# Reading a minibinder's interface with a bacterial RidA family protein

The target is a bacterial RidA family protein: MQSGAVYSDQAPAAVGPYSQARWAGDFLFVSGQIGLEPAKGQLVNGGVQFQAIQAMRNLAAILQAAGLGWTQVVKVTIFLANMVDFAVVNQAYASFFEEGAALPARVCVAVAGLPKGALVEIEAVACKG

The starting minibinder is: SSDEQAALAKRIFGLFSPEDQEYFRDLAARFGKDMDDENDIREFFKLYPHGMRDFIREKYGEGEALELFEELLR

This is the structural model for those sequences.
């Protein structure tokens, strides 16, 4: 039943050949999110920290549209424009998890560039079961 | 003091435009903070100091809001 695409109007619309998220069995694969405001599709003010917060909010909206929350997220990949931003992004990321919660597996890497000049991109995989 | 910092945080937030205030009321609410409560404003500002500094500089420049924010973080 959950083999289709997931859509939320509370996250930036997919403006290319991809879905915001897709089910594969019990796993939801959520497209990478950058710090775009959902309505205007522009990067938020506030540098990398607020971009990270917005990226996490976009992921949360897509998870919610699928009936999931952060407790179902099992894998996160964080892409940074610059590794010097790791601590700031990590703090923003951590603020979305309750103290003592089981945390997803994670990788964080720096890349040569991100869409729209974003400073951070975050993708997630969740499991409903 | 904590009371002095809360008053300072409320003053900083009061310098924001109505649009920016609305934006932060929505954002803070997702993290359980009420931006009508000066203690919550202080806590929210200190939770995200780098992003807030960048936001203030980008929207309000090198003026009073940024100067007071830097004072709050000391």
């Amino acid at each position: 039943m959950q083999s289709g695409a997931v859509y939320s109007d509370q996250a930036p619309a997919a403006v290319g050949p991809y879905s915001q998220a897709r089910w594969a069995g019990d796993f939801l694969f959520v497209s990478g999110q950058i710090g775009l405001e959902p309505a205007k599709g522009q990067l938020v003010n506030g540098g990398v920290q607020f971009q990270a917060i917005q990226a996490m909010r976009n992921l949360a909206a897509i998870l919610q549209a699928a009936g999931l929350g952060w407790t179902q997220v099992v894998k996160v990949t964080i892409f940074l424009a610059n590794m010097v931003d790791f601590a700031v992004v990590n703090q923003a990321y951590a603020s979305f998890f309750e103290e003592g919660a089981a945390l997803p597996a994670r990788v964080c890497v720096a890349v040569a560039g991100l869409p729209k000049g974003a400073l951070v991109e975050i993708e997630a995989v969740a499991c409903k079961g | 003091s904590s009371d002095e910092q809360a008053a300072l945080a409320k003053r900083i937030f009061g310098l924001f435009s109505p649009e920016d205030q609305e934006y932060f009321r929505d954002l803070a609410a997702r993290f359980g903070k009420d931006m009508d409560d000066e203690n919550d404003i202080r806590e929210f500002f200190k939770l995200y100091p780098h992003g807030m500094r960048d936001f203030i500089r980008e929207k309000y420049g090198e003026g009073e809001a940024l100067e007071l924010f830097e004072e709050l973080l000391r």

All structures and binding outcomes here are computational estimates, and none has been measured.

## The binder's fourth and second helices

After Gly51→Trp in the binder's fourth helix, how well does it bind? The starting design, our first reference, has no reliable placement on the target, so the glycine has no contacts to describe. The variant is predicted to bind less well. It cannot be placed reliably either, so contacts do not explain the decline.

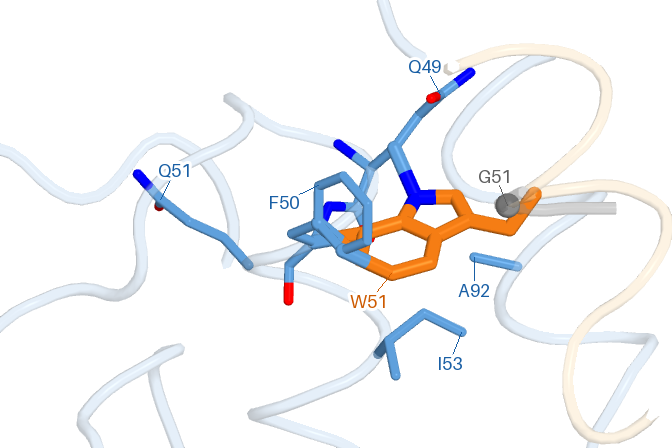
Gly51→Trp near target Gln49, Phe50 and Ile53, with the old binder laid onto the new pose, the old side chain gray, the new one orange and target residues blue. Only one of the repeated predictions is pictured each time, with dashes for its possible hydrogen bonds; a bond that most other predictions lack is treated as absent in the text.

Binder Arg30, in the second helix, likewise has no assignable partner. Is binding preserved, improved or reduced following Arg30→Tyr? Predicted binding improves greatly, and this variant becomes the reference. The binder now takes a definite position, with Tyr30 against target Arg57 and Phe96. An aromatic ring can lie along both side chains, whereas the old arginine may have been repelled by the target's.

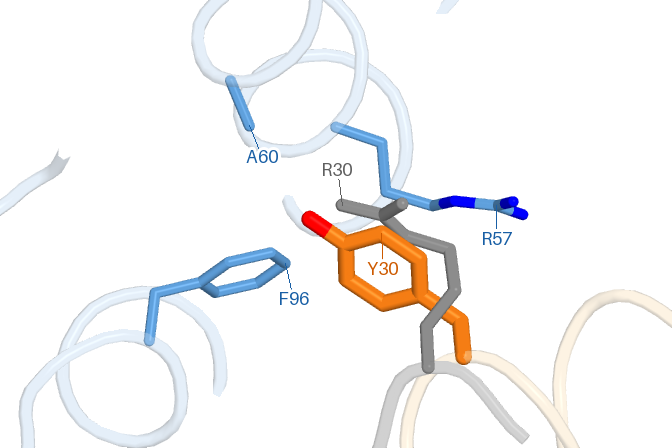
Arg30→Tyr beside target Arg57, Ala60 and Phe96.

## Along the target's loop from Asn45 to Gly47

In the new reference, binder Gly51 makes a backbone hydrogen bond to target Gln49. Is Gly51→Phe expected to increase affinity? No, a large decrease is expected, and the binder no longer settles in a clear position. Having no side chain probably lets glycine bring the helix close to the target, leaving no room for a ring.

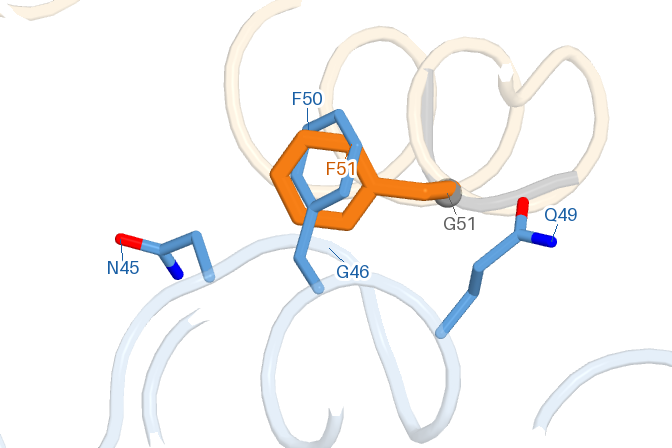
Gly51→Phe, laid onto the earlier design's pose, with target Asn45, Gly46, Gln49 and Phe50.

Further along the fourth helix, binder Glu58 hydrogen-bonds to target Asn45 and the backbone of Gly46. Does Glu58→Gly outperform the reference? No, it is predicted to do far worse, and its placement becomes uncertain. Glycine removes the carboxylate that reaches the target's loop, and its flexibility may also weaken the helix.

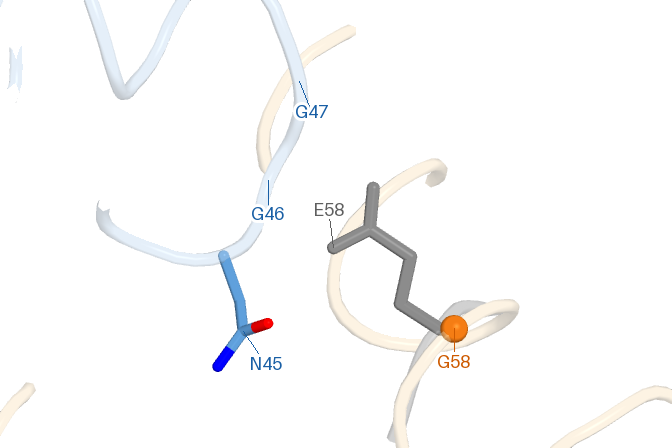
Glu58→Gly opposite target Asn45, Gly46 and Gly47.

One turn earlier, binder Asp54 rests against target Gly46 and Gly47. Following Asp54→Leu, how does the binder compare with the reference? Its modelled binding is much worse. Leucine keeps only the Gly46 contact. Binder Tyr48 also stops packing against target Ser95, and binder His50 loses its backbone hydrogen bond to target Gln49 and its contact with Val88. A bulky hydrophobic group probably fits poorly against the loop's polar backbone and shifts its neighbours.

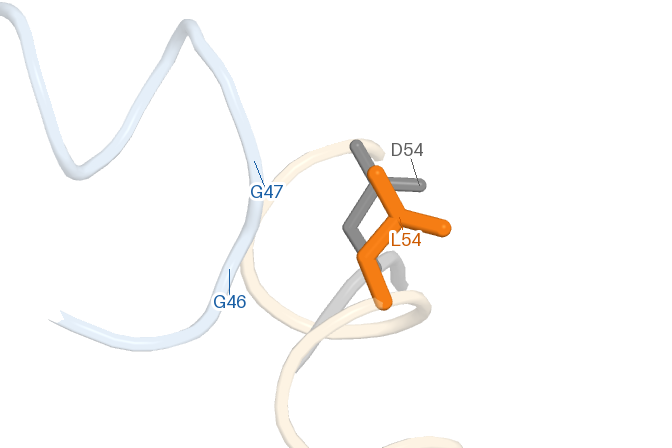
Asp54→Leu next to target Gly46 and Gly47.

How well does the binder bind after Gly51→Trp now that Tyr30 is present and the glycine's backbone bonds to target Gln49? The prediction is far less well than the reference. No dependable arrangement of the complex remains. As with phenylalanine, a large ring probably obstructs the close approach of the two chains.

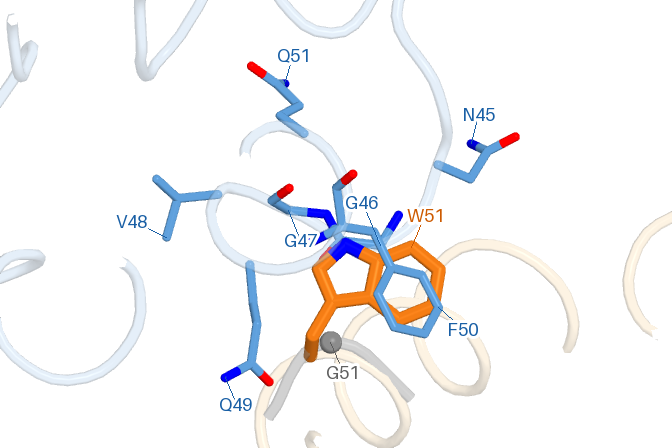
Gly51→Trp, laid onto the earlier design's pose, with the target stretch from Asn45 to Gln51.

Binder Lys59, also in the fourth helix, lies against target Asn45. Does Lys59→Phe preserve, improve or reduce binding? It sharply reduces predicted binding, and the binder cannot be positioned with confidence. A flexible side chain with a charged tip seems better suited to this polar neighbour than a rigid hydrophobic ring, though the old contact alone hardly explains so large a loss.

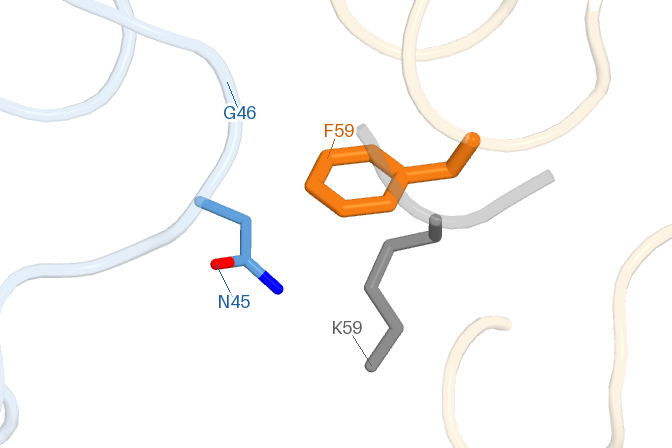
Lys59→Phe near target Asn45 and Gly46.

## Around target Ile53, Arg57 and Phe96

In the second helix, binder Leu27 leans on target Arg57. Should Leu27→Val raise affinity? No, a decrease is expected. Valine only grazes target Ile53 and Arg57. It is shorter than leucine and branches closer to the backbone, so it probably falls short of the surface, and it is also less at home in a helix.

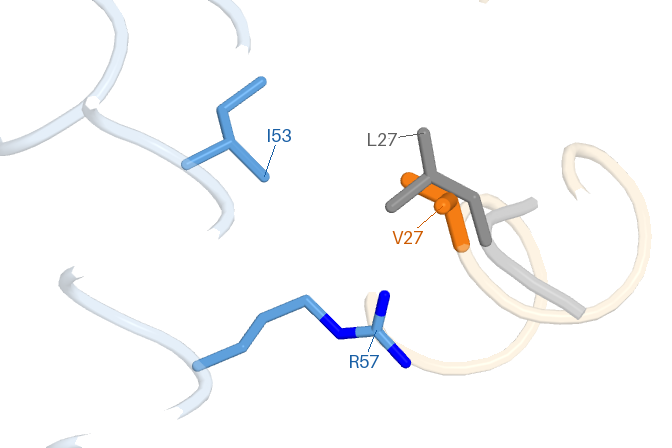
Leu27→Val facing target Ile53 and Arg57.

A turn further on, binder Phe31 sits against target Ile53 and Phe96. Does the Phe31→Lys variant outperform the reference? No, it underperforms in the prediction. Lysine makes only glancing contact with target Ser95 and Phe96. Binder Leu47 loses its backbone hydrogen bond to target Gln91, and binder Tyr48 its packing against target Ser95. The hydrophobic patch likely needs a broad nonpolar face that a thin, charged chain cannot supply.

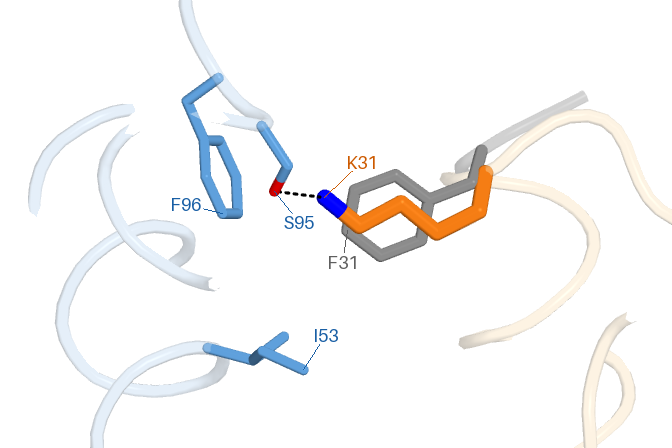
Phe31→Lys among target Ile53, Ser95 and Phe96.

How does the binder compare with the reference following Leu27→Asn, which replaces the leucine resting on target Arg57 with an amide? It is computed to bind worse, even though asparagine hydrogen-bonds to Arg57. Polar groups must give up bonds to water before pairing with each other, so the new bond may not repay the lost packing. Both edits at this position point to the value of leucine's nonpolar reach.

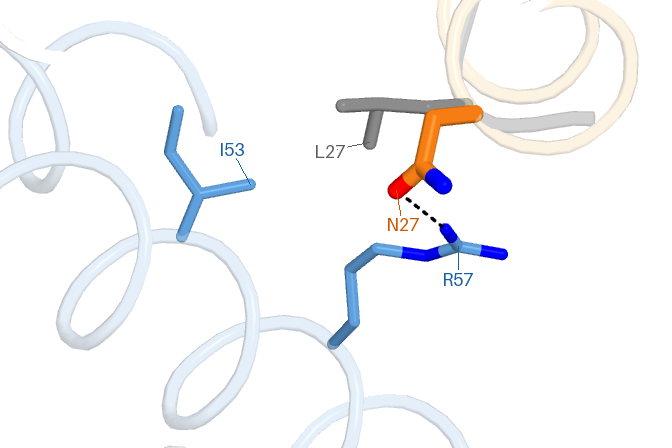
Leu27→Asn with target Ile53 and Arg57.

Binder Tyr30 spans target Arg57 and Phe96. After Tyr30→Ser, how well does the binder bind? It is predicted to bind much less well. Serine keeps a hydroxyl but makes no lasting contact with the target. Since arginine and serine both fare poorly here, tyrosine's advantage probably comes from the ring's reach and surface, beyond simply removing a positive charge.

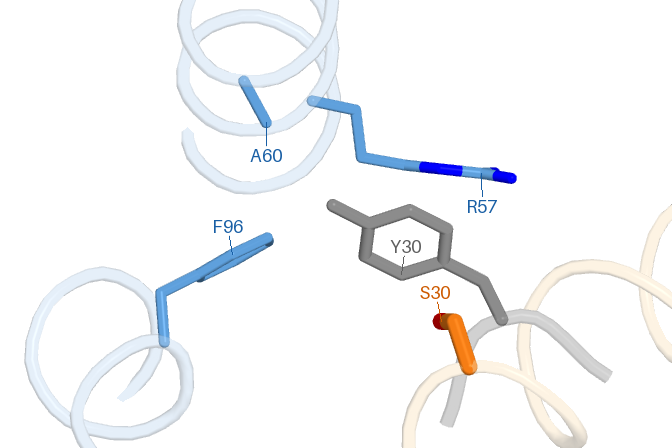
Tyr30→Ser opposite target Arg57, Ala60 and Phe96.

## From target Phe50 across to Gln91 and Ser95

From the fourth helix, binder Phe55 presses against target Asn45 and Phe50. Is binding preserved, improved or reduced following Phe55→Leu? Modelled binding is greatly reduced, and the complex has no trustworthy arrangement. Leucine is hydrophobic too, which suggests that the ring's size and flat shape matter beside target Phe50.

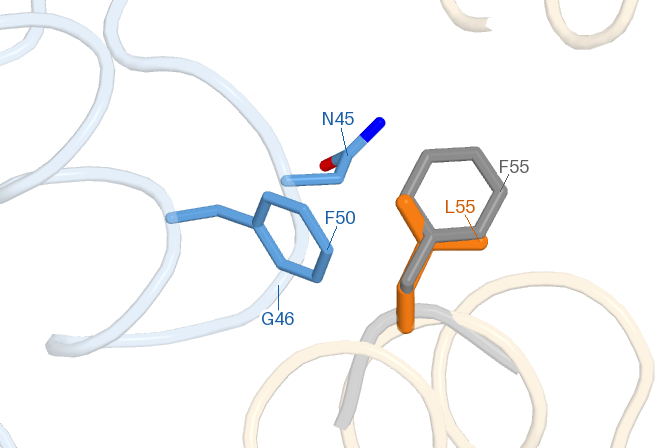
Phe55→Leu near target Asn45, Gly46 and Phe50.

Binder Tyr48, in a loop, touches target Gln49, Phe50, Ile53 and Ser95, and hydrogen-bonds to that serine. Is Tyr48→Leu expected to increase affinity? No, little change is expected, and the reference keeps tyrosine. Leucine still covers target Gln49, Phe50 and Ile53. Binder Leu27 and His50 gain packing against target Phe50 and Gln49 respectively, while binder Phe31 leaves target Phe96 and binder Leu47 loses its backbone bond to target Gln91. The gains and losses may roughly cancel.

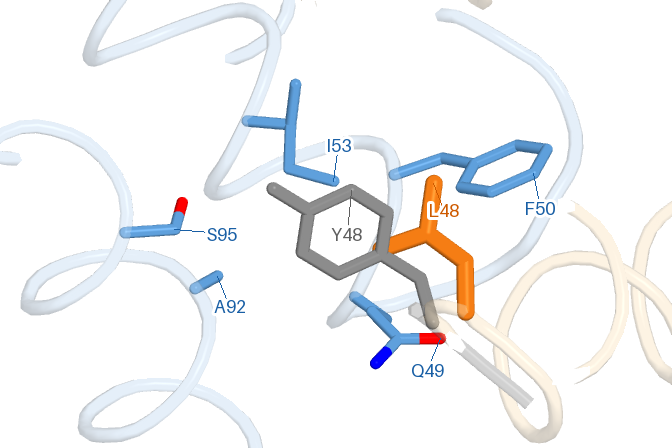
Tyr48→Leu amid target Gln49, Phe50, Ile53 and Ser95.

Binder Leu47, in the third helix, meets target Gln91 through a backbone hydrogen bond. Does Leu47→Lys outperform the reference? Yes, it is predicted to, and Lys47 joins Tyr30 in the new reference. Lysine merely brushes target Gln49, Gln91 and Ser95. Binder His50 gains packing against target Gln49, while binder Tyr48 loses its packing against target Ser95. A polar side chain may suit these polar surroundings better than leucine, although the contacts give no clear explanation.

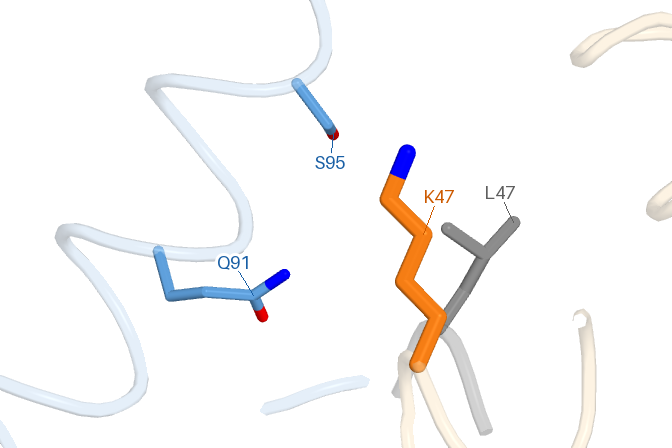
Leu47→Lys beside target Gln91 and Ser95.

## Beside target Asn45 and Gln91

Following Lys59→Arg, at the binder position that rests on target Asn45, how does binding compare with the reference? It is computed to be comparable, so lysine stays. Arginine touches Asn45 only lightly. Set beside the phenylalanine result, this suggests that a long, flexible, charged side chain matters more than the exact contact.

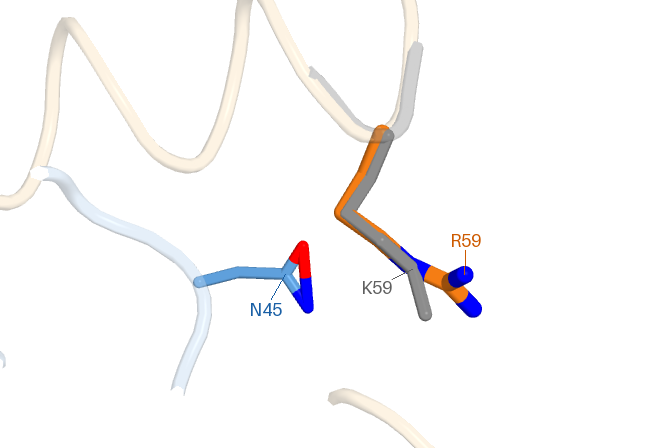
Lys59→Arg next to target Asn45.

Binder Lys47 skims target Gln49, Gln91 and Ser95. After Lys47→Asn, how well does the binder bind? About as well as before, by prediction, and lysine is kept. The backbone hydrogen bond to target Gln91 returns, while binder Tyr48 loses its hydrogen bond to target Ser95. Because a neutral amide serves as well, lysine's advantage over leucine probably reflects polarity more than charge.

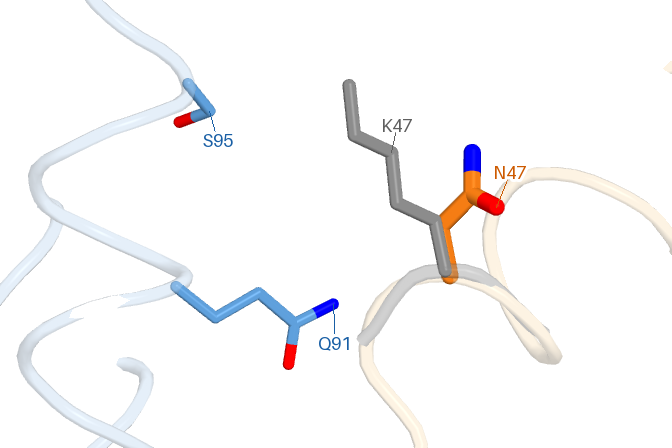
Lys47→Asn with target Gln91 and Ser95.

## The target stretch from Gly46 to Phe50

Does Gly51→Tyr, at the binder glycine whose backbone bonds to target Gln49, preserve, improve or reduce binding? Predicted binding falls steeply, and the binder loses its well-defined position. Tyrosine behaves like phenylalanine and tryptophan, consistent with a space too tight for an aromatic side chain.

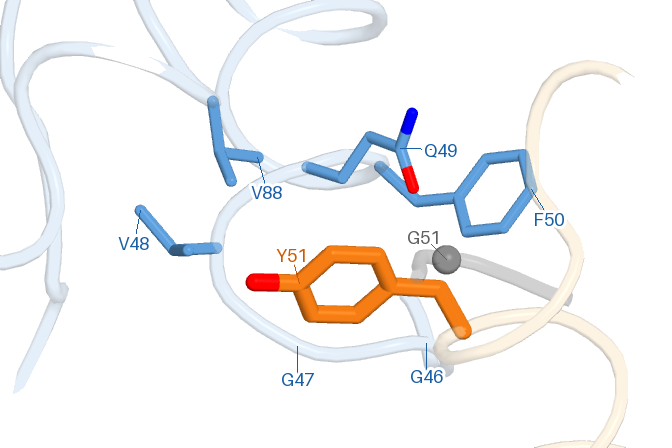
Gly51→Tyr, laid onto the earlier design's pose, with target Gly46 through Phe50 and Val88.

Binder Phe24, in the second helix, lies against target Phe50. Is Phe24→Ile expected to increase affinity? Yes, an increase is expected, and this variant becomes the reference. Isoleucine itself scarcely reaches Phe50, but binder Tyr23 and Leu27 now pack against that ring as binder Tyr48 leaves it. Tyr23 also hydrogen-bonds to the backbone of target Asn45. The smaller side chain plausibly helps by letting its neighbours move in.

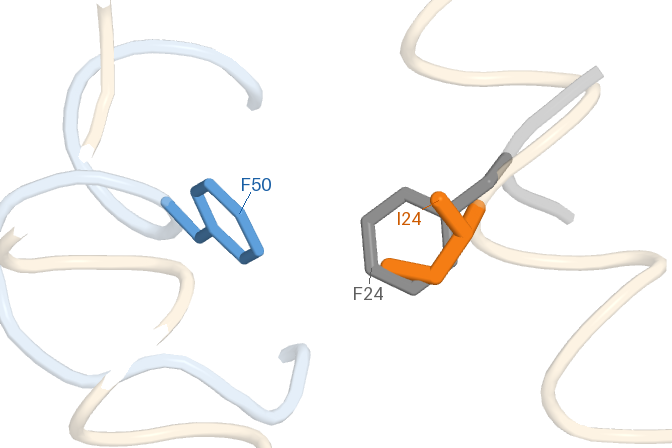
Phe24→Ile facing target Phe50.

Binder Asp54 still sits against target Gly46 and Gly47. Does the Asp54→Ser variant outperform the reference? No, they are predicted to perform alike, and aspartate stays. Serine contacts only Gly46, just as leucine did. Leucine's penalty therefore probably came from its bulk or hydrophobicity, since both the negative charge and the Gly47 contact appear dispensable.

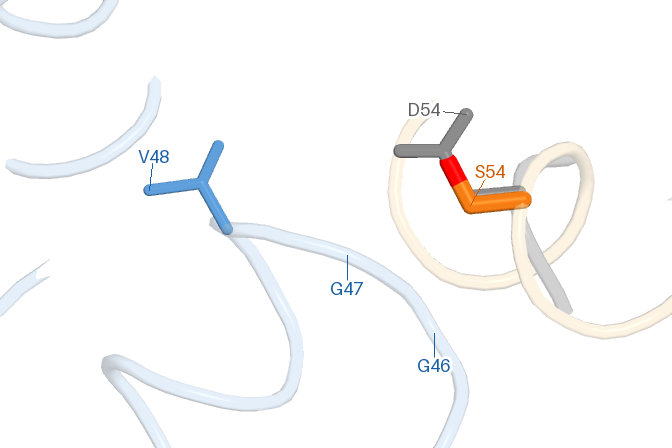
Asp54→Ser near target Gly46, Gly47 and Val48.

## The interface as a whole

The best design carries Phe24→Ile/Arg30→Tyr/Leu47→Lys. It is predicted to bind far better than the start, with a confidently modelled interface.

Its sequence is: SSDEQAALAKRIFGLFSPEDQEYIRDLAAYFGKDMDDENDIREFFKKYPHGMRDFIREKYGEGEALELFEELLR

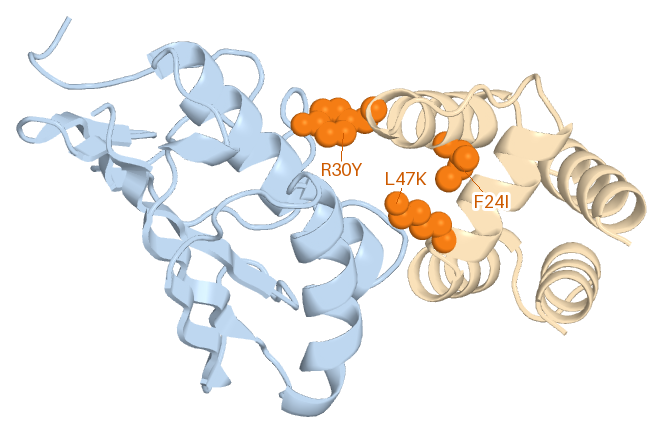
The whole final complex, with the target pale blue, the binder pale orange and the side chains that differ from the start as orange spheres.

What does this target want from a binder? On the second helix, the predictions favor aromatic and nonpolar side chains: binder Tyr30 against target Arg57 and Phe96, binder Phe31 against target Ile53 and Phe96, and binder Leu27 against target Phe50. They prefer isoleucine to phenylalanine at binder position 24, apparently leaving room for binder Tyr23 to reach target Val44, Asn45 and Phe50.

On the fourth helix, they favor a close fit to the target's loop and the helix that follows it. That means glycine at binder position 51, a small polar residue at 54, phenylalanine at 55, and glutamate at 58 to hydrogen-bond with target Asn45 and the backbone of Gly46 and Gly47. Binder position 59 accepts lysine or arginine, and nearby, 48 accepts tyrosine or leucine and 47 lysine or asparagine. The model also shows a salt bridge from binder Asp26 to target Arg57, binder His50 against target Gln49 and Val88, and binder Met52 against target Phe50, though no variant tests these binder positions.

The predictions argue against aromatic rings at binder positions 51 and 59, leucine at 47, 54 or 55, shorter side chains at 27, polar or charged replacements for the rings at 30 and 31, and removing the side chain at 58.